Side-chain edits in a minibinder against THEM4

The target was the acyl-coenzyme A thioesterase THEM4 from Desulfuromonadaceae, possibly a single domain of the protein.

Target sequence: MTIQHSSLTERIANHDHCIMCGELNQLSLRLKFVPDGGGGVSAPFLGNSLLQGYDGILHGGVISSLLDAAMTHCLFQHKIEAVTGELLVKFVAPVPYGSALMVRGWLVGATPPLYLLRAELLYGGSLMASAEAKFMQRFSNNALY

Starting minibinder, 63 residues: MRRVEVEIEAWHEGDEEDRFEVVYRFEIESEEELMEFLKEIFYQVEEELRKFTNVEATIRFFN

Predicted complex (target, then binder):
Amino acid sequence: MTIQHSSLTERIANHDHCIMCGELNQLSLRLKFVPDGGGGVSAPFLGNSLLQGYDGILHGGVISSLLDAAMTHCLFQHKIEAVTGELLVKFVAPVPYGSALMVRGWLVGATPPLYLLRAELLYGGSLMASAEAKFMQRFSNNALY
Amino acid sequence: MRRVEVEIEAWHEGDEEDRFEVVYRFEIESEEELMEFLKEIFYQVEEELRKFTNVEATIRFFN
Repeated sequence: MTIQHSSLTERIANHDHCIMCGELNQLSLRLKFVPDGGGGVSAPFLGNSLLQGYDGILHGGVISSLLDAAMTHCLFQHKIEAVTGELLVKFVAPVPYGSALMVRGWLVGATPPLYLLRAELLYGGSLMASAEAKFMQRFSNNALY
Repeated sequence: MRRVEVEIEAWHEGDEEDRFEVVYRFEIESEEELMEFLKEIFYQVEEELRKFTNVEATIRFFN
């Protein structure tokens, strides 16, 4: 059974605080990615109560954003300007509130302008969520506007 | 100013042909805005997603 839900677009468009939320949230995560010795990047992340979705579980949207950030930053380490084209997230286990987490991202394939990356969110070495993504190289010197 | 499509699928282990699915479409100007949309989306569906053992999200970006 497939349910297409387009009403969220209308709700998001009518949400007065979305603009302010959009400007503040990436900065509140404060991720510090460092090279992990294998050509990838990793960052520690401590979940806090402001990022929960429900009942002590880290919000799925936050998880997805962490994984995307790791892969994006991995491309920055390789000095590649690219934008996400497609991101697949698998939620393996609920992430408890207040968990000390590690997010990592690494390049799995490069056929320019296409780059294939993977990322993982780990708790004590256990996989909590994973992502696969396709990134497309961006040629910013052609921006006319 | 990118169009984004988010498809969330959920299913019970052992019953993989009967999937709950929702699709959201919106526009973003920044990664911060993307995170806010994703948080709102998951907030709206999290109660339904808890009924299933498996959850996946596919996020596609268009120009």

The site comprised a target strand running from V83 to F91, a helix beginning at G60, and a loop bearing Y54 and H59. Binder strand 3 paired with that strand through backbone hydrogen bonds, while binder helix 1 lay against the helix and loop. All structures, and every gain, loss or lack of change described here, were estimated by computation rather than measured. Each variant was made from the best design so far and compared with it.

1. E21K and Y24F, both in binder strand 2, gave a far poorer predicted binder and were dropped. Neither original residue had a steady contact with the target. The variant could not be placed reliably, so contacts did not explain the loss.

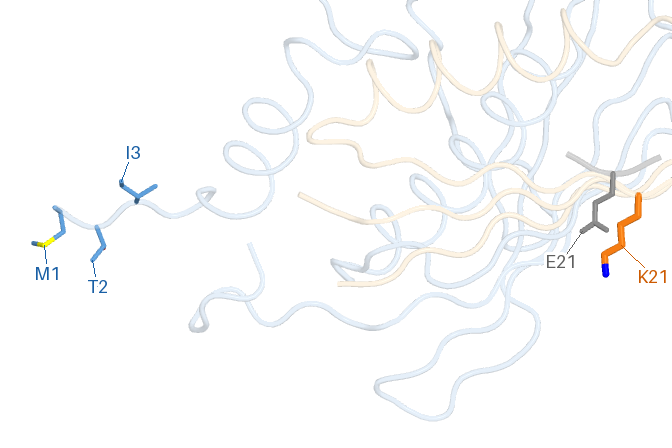
E21K with target M1, T2 and I3, showing the old side chain in gray, the new one in orange and target residues in blue. Each close-up shows one of several predicted models, with close polar atoms joined by dashes; the text follows the consensus of the predictions, so the two can differ.

2. K39L, in helix 1, was predicted to improve binding and was carried forward. The lysine had rested against target H59 and V62. Leucine kept the H59 contact and backbone hydrogen bond, and met target M20 and C21 in place of V62. These sulfur-containing, largely nonpolar neighbors probably suited an uncharged side chain better. Binder F26 and F37 also gained contact with target L8.

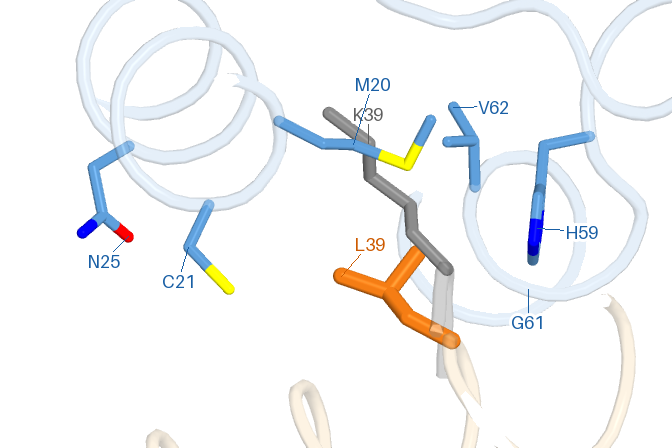
K39L with target M20, C21, H59 and V62.

3. With I59F and F61A in strand 3, the design ranked worse, and neither edit was kept. Phenylalanine 59 reached target S64 and V89 as well as L87, but alanine 61 lost the old ring's contacts with target T84 and G85. Both positions kept their backbone hydrogen bonds as the binder shifted, suggesting that side-chain fit mattered in addition to strand pairing.

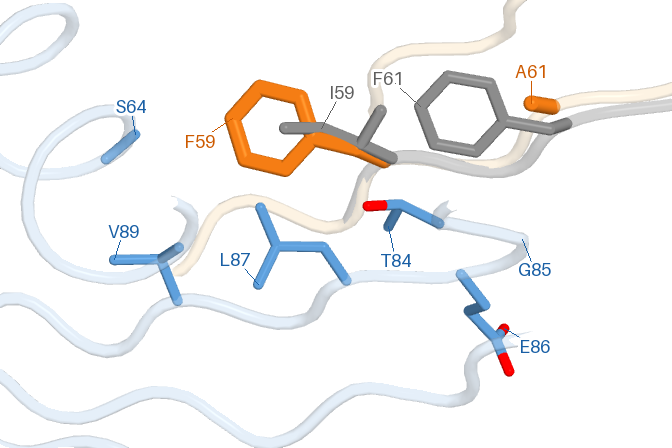
I59F and F61A with target S64, T84, G85, L87 and V89.

4. The calculation favored Y43T in helix 1 together with T58R in strand 3, and both were kept. Threonine 43 hydrogen-bonded to target H59, which the tyrosine had only grazed. Arginine 58 replaced a marginal contact by lying along target E86 and L88 and forming a salt bridge with E86. Either new polar interaction could have contributed.

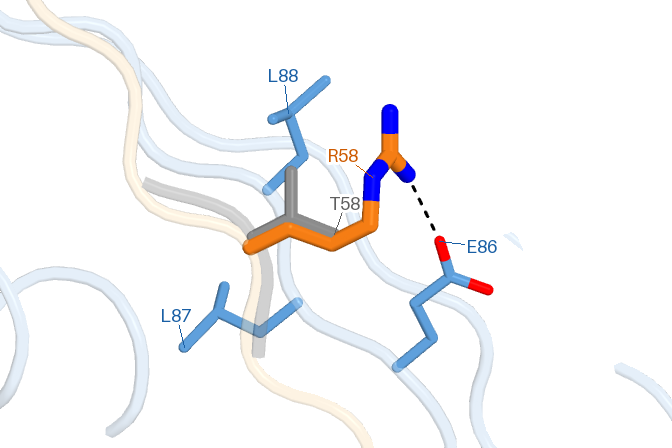
T58R with target E86, L87 and L88.

5. E40I, in helix 1, left predicted binding about the same and was not adopted. The glutamate had touched target L8, R11, I12 and H17, with a salt bridge to R11 and a hydrogen bond to H17. Isoleucine retained only I12, so those polar bonds apparently brought little net benefit.

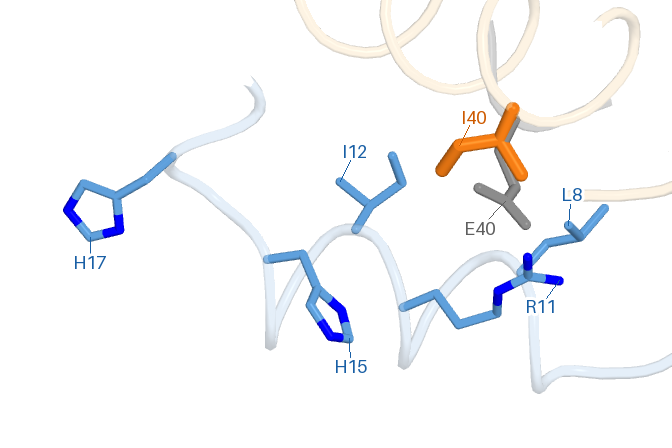
E40I with target L8, R11, I12 and H17.

6. L38F, in helix 1, ranked about level and was set aside. The leucine had skimmed target H59, G61, S64 and S65, whereas the larger ring settled against S64. Losses elsewhere, at target L8 and I12, may have offset that closer fit.

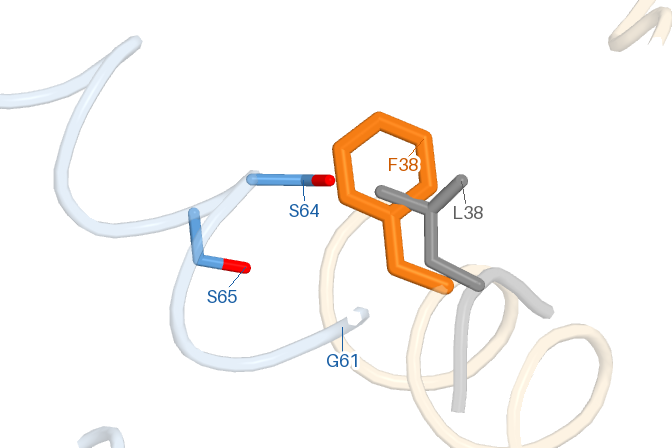
L38F with target G61, S64 and S65.

7. R58I and I59F, in strand 3, were predicted to destabilize the complex and were discarded. Isoleucine 58 still met target L88 but gave up the E86 salt bridge. Phenylalanine 59 again added target S64 and V89, and again the binder moved. The ring may have been too bulky here, although it was never tested alone.

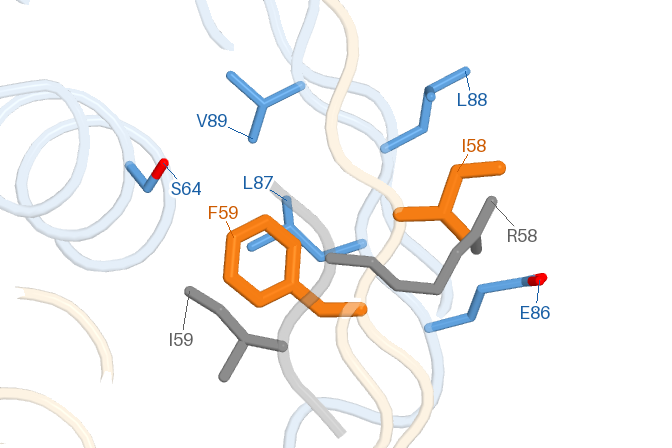
R58I and I59F with target S64, E86, L87, L88 and V89.

8. Y24Q in strand 2 and F37K in helix 1 made little difference to the ranking and were not retained. The tyrosine had touched target L8, and the phenylalanine L8, T9 and I12. Neither replacement held a steady contact in the shifted complex, suggesting that these aromatic contacts were dispensable.

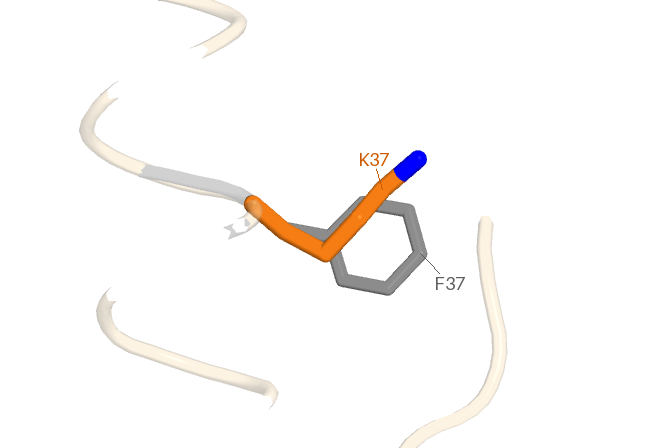
F37K, with the old binder laid onto the new pose and no target residue near enough to draw.

9. E40F, in helix 1, was about neutral in the calculation, so the glutamate stayed. The ring preserved contact with target L8, R11 and I12 but lost the R11 salt bridge and H17 hydrogen bond. As with isoleucine, the charge seemed unnecessary.

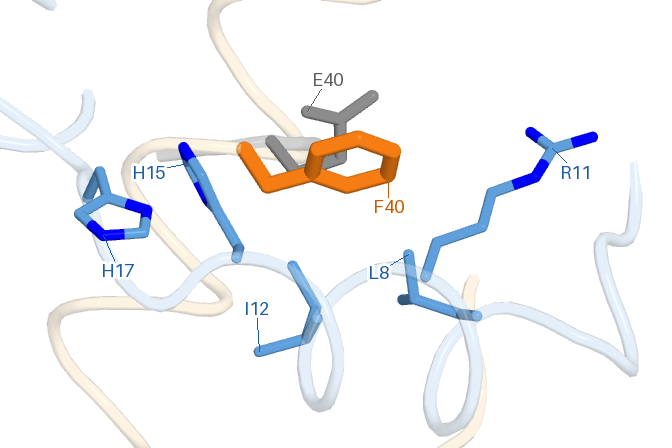
E40F with target L8, R11, I12 and H17.

10. R25H, in strand 2, ranked about the same and was not taken forward. The arginine had only brushed target H5, and histidine found no lasting partner, consistent with a peripheral position at this stage.

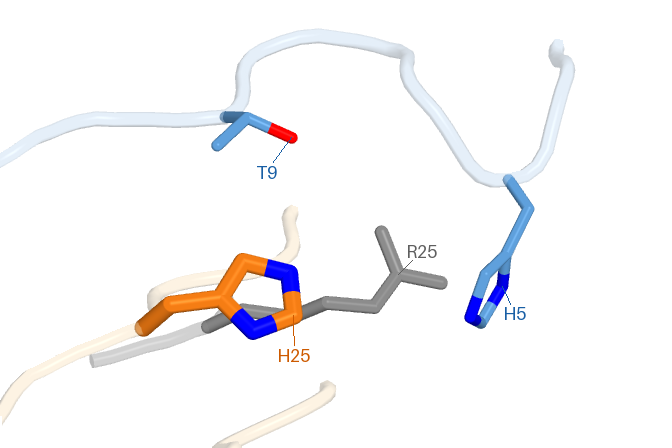
R25H with target H5 and T9.

11. E46Q and E47Y, in helix 1, produced a better predicted binder, which became the best design so far. Glutamate 46 had contacted target G53 and Y54, hydrogen-bonding to the Y54 backbone. Glutamine lay against target Y54 and H59 and bonded to the backbone of L58 and G60, plausibly because an amide can both donate and accept hydrogen bonds. Position 47, previously without a steady partner, now set a ring against target Y54. The two contributions were not separated.

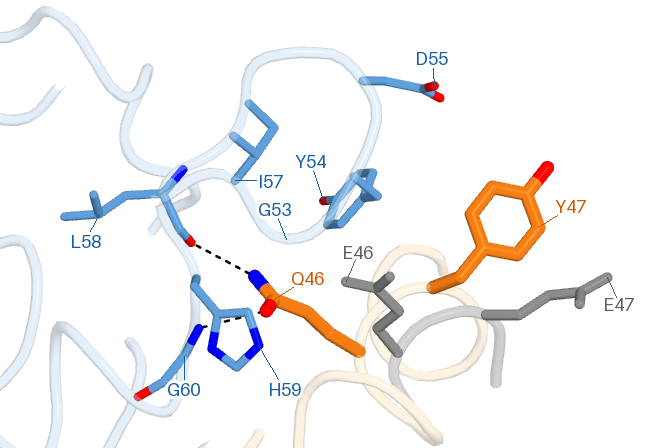
E46Q and E47Y with target G53, Y54, L58, H59 and G60.

12. M35N and Q46L, in helix 1, were strongly disfavored by the calculation and were dropped. The methionine had touched target L24, and the glutamine had made hydrogen bonds to the target backbone that a leucine side chain cannot form. Either loss might have mattered, but no dependable model of the complex emerged to show which.

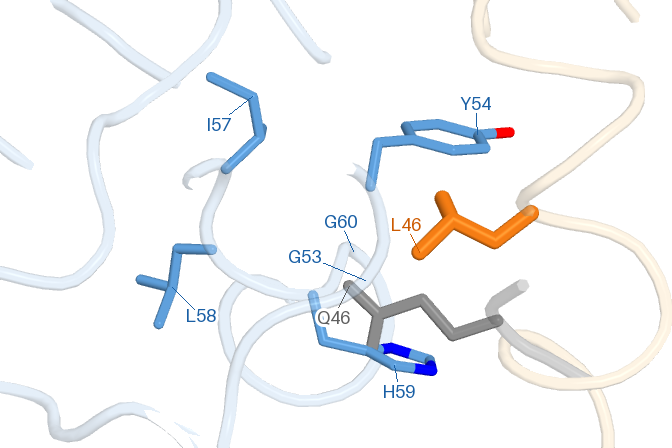
Q46L with target Y54, L58, H59 and G60.

13. F26N in strand 2 and L39Y in helix 1 were predicted to stabilize the complex and were carried forward. Asparagine 26 exchanged faint contacts with target H5 and L8 for a hydrogen bond to H15. Tyrosine 39 kept the leucine's contacts with target M20, L24, H59 and G61, but lost C21 and the backbone bond to H59. The binder shifted, and its V23 paired with the backbone of target T9 and R11. The gain could not be assigned to either edit or to this new pairing.

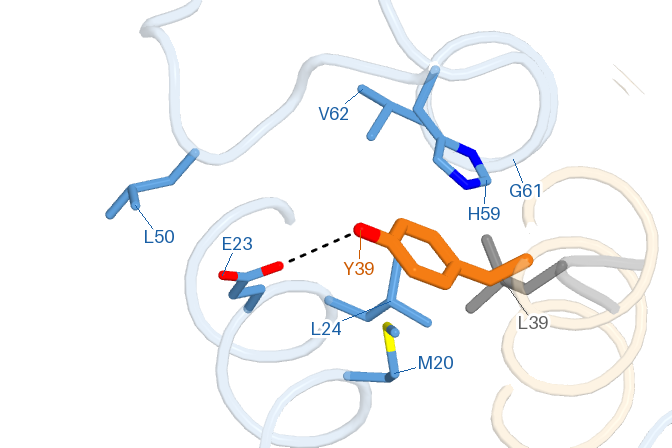
L39Y with target M20, L24, H59 and G61.

14. After M35H in helix 1 and E56I in strand 3, predicted binding was essentially unchanged, and neither was kept. The methionine had lain against target S65 and D68, while histidine touched S65 and hydrogen-bonded to D68. Isoleucine 56 met target L88 and K90 as the glutamate had. The binder moved, losing its V23 pairing but gaining contacts elsewhere.

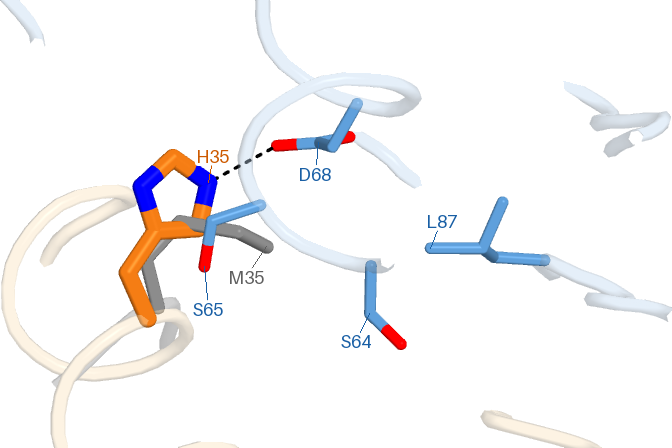
M35H with target S64, S65, D68 and L87.

15. V45Q, in helix 1, ranked on a par with the best design so far and was left out. The valine had scarcely reached target R11, and glutamine had no steady partner. Binder V23 again lost its pairing in a shift, perhaps balanced by gains such as a salt bridge from binder R50 to target D55.

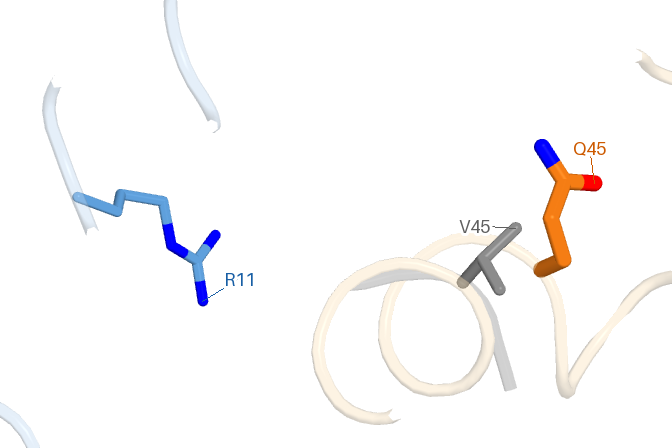
V45Q with target R11.

16. Y39P and E40Q, in helix 1, ranked far worse and were discarded. Of the tyrosine's target contacts, proline kept only G61, while glutamine 40 lost the glutamate's contact with target H15. The binder also shifted. Proline was the likelier cause, since it tends to disrupt helices and position 40 had tolerated earlier edits, but it was not tested alone.

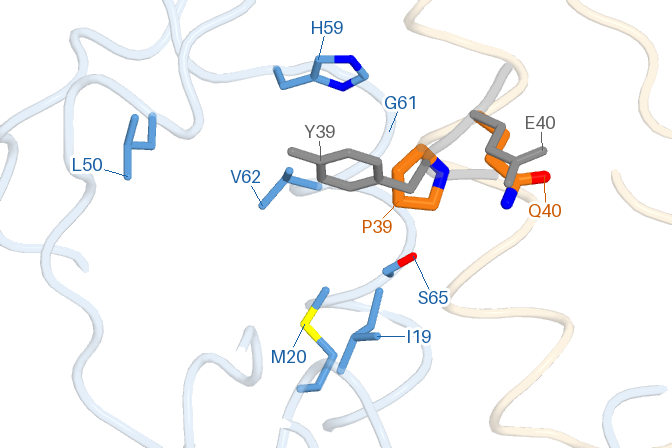
Y39P and E40Q with target M20, H59, G61 and V62.

17. E31I in helix 1 and R60M in strand 3 were predicted to impair binding and were not kept. Isoleucine removed a negative charge close to target D68, but also the hydrogen bond to target T84 and most of the D68 contact. Methionine 60 met target E86, whereas the arginine had only grazed G85. Binder V23 lost its pairing too, though that had also happened in neutral variants.

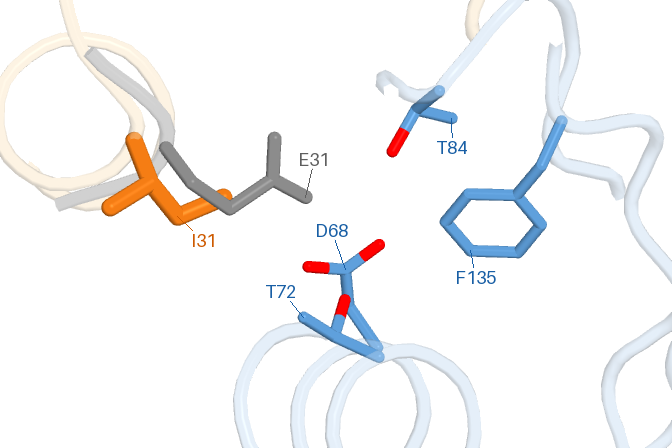
E31I with target D68, T72, T84 and F135.

The best design overall was variant 13, carrying F26N, K39Y (by way of leucine), Y43T, E46Q, E47Y and T58R. It ranked far better than the start, and its interface was predicted with confidence.

Final sequence: MRRVEVEIEAWHEGDEEDRFEVVYRNEIESEEELMEFLYEIFTQVQYELRKFTNVEARIRFFN

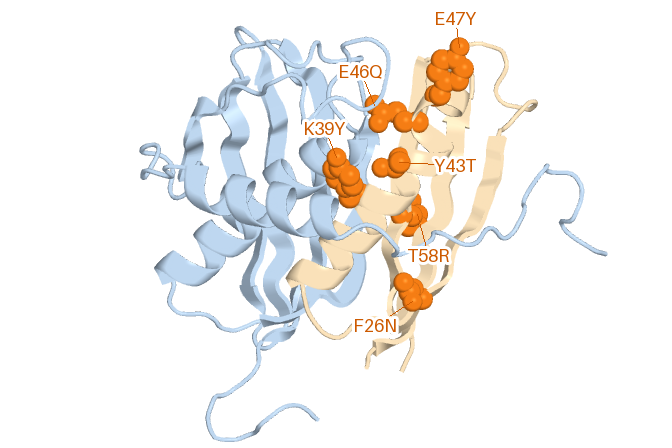
The final complex, with the target in pale blue, the binder in pale orange and side chains that differ from the start as orange spheres.

The predictions favored a binder that paired its strand 3 with the target strand, joining binder V55, A57 and I59 to target F91, V89 and L87. The preferred side chains there were isoleucine at 59, phenylalanine at 61 against target T84 and G85, and arginine at 58, although its E86 salt bridge was absent from the final model. On helix 1, position 39 did best with a large, uncharged side chain near target M20 and H59, and K39L was the only gain isolated to one edit. Paired edits supported a small hydrogen-bonding residue at 43 for target H59, an amide at 46 for the backbone of target L58 and G60, and an aromatic ring at 47 for target Y54.

Contacts with the target loop from L8 to I12 could often be exchanged without predicted cost. The changes to avoid, each seen only alongside another edit, were proline at binder position 39, leucine at 46 with asparagine at 35, phenylalanine at 59, nonpolar replacements at 31 and 60 together, and the unexplained combination of E21K and Y24F.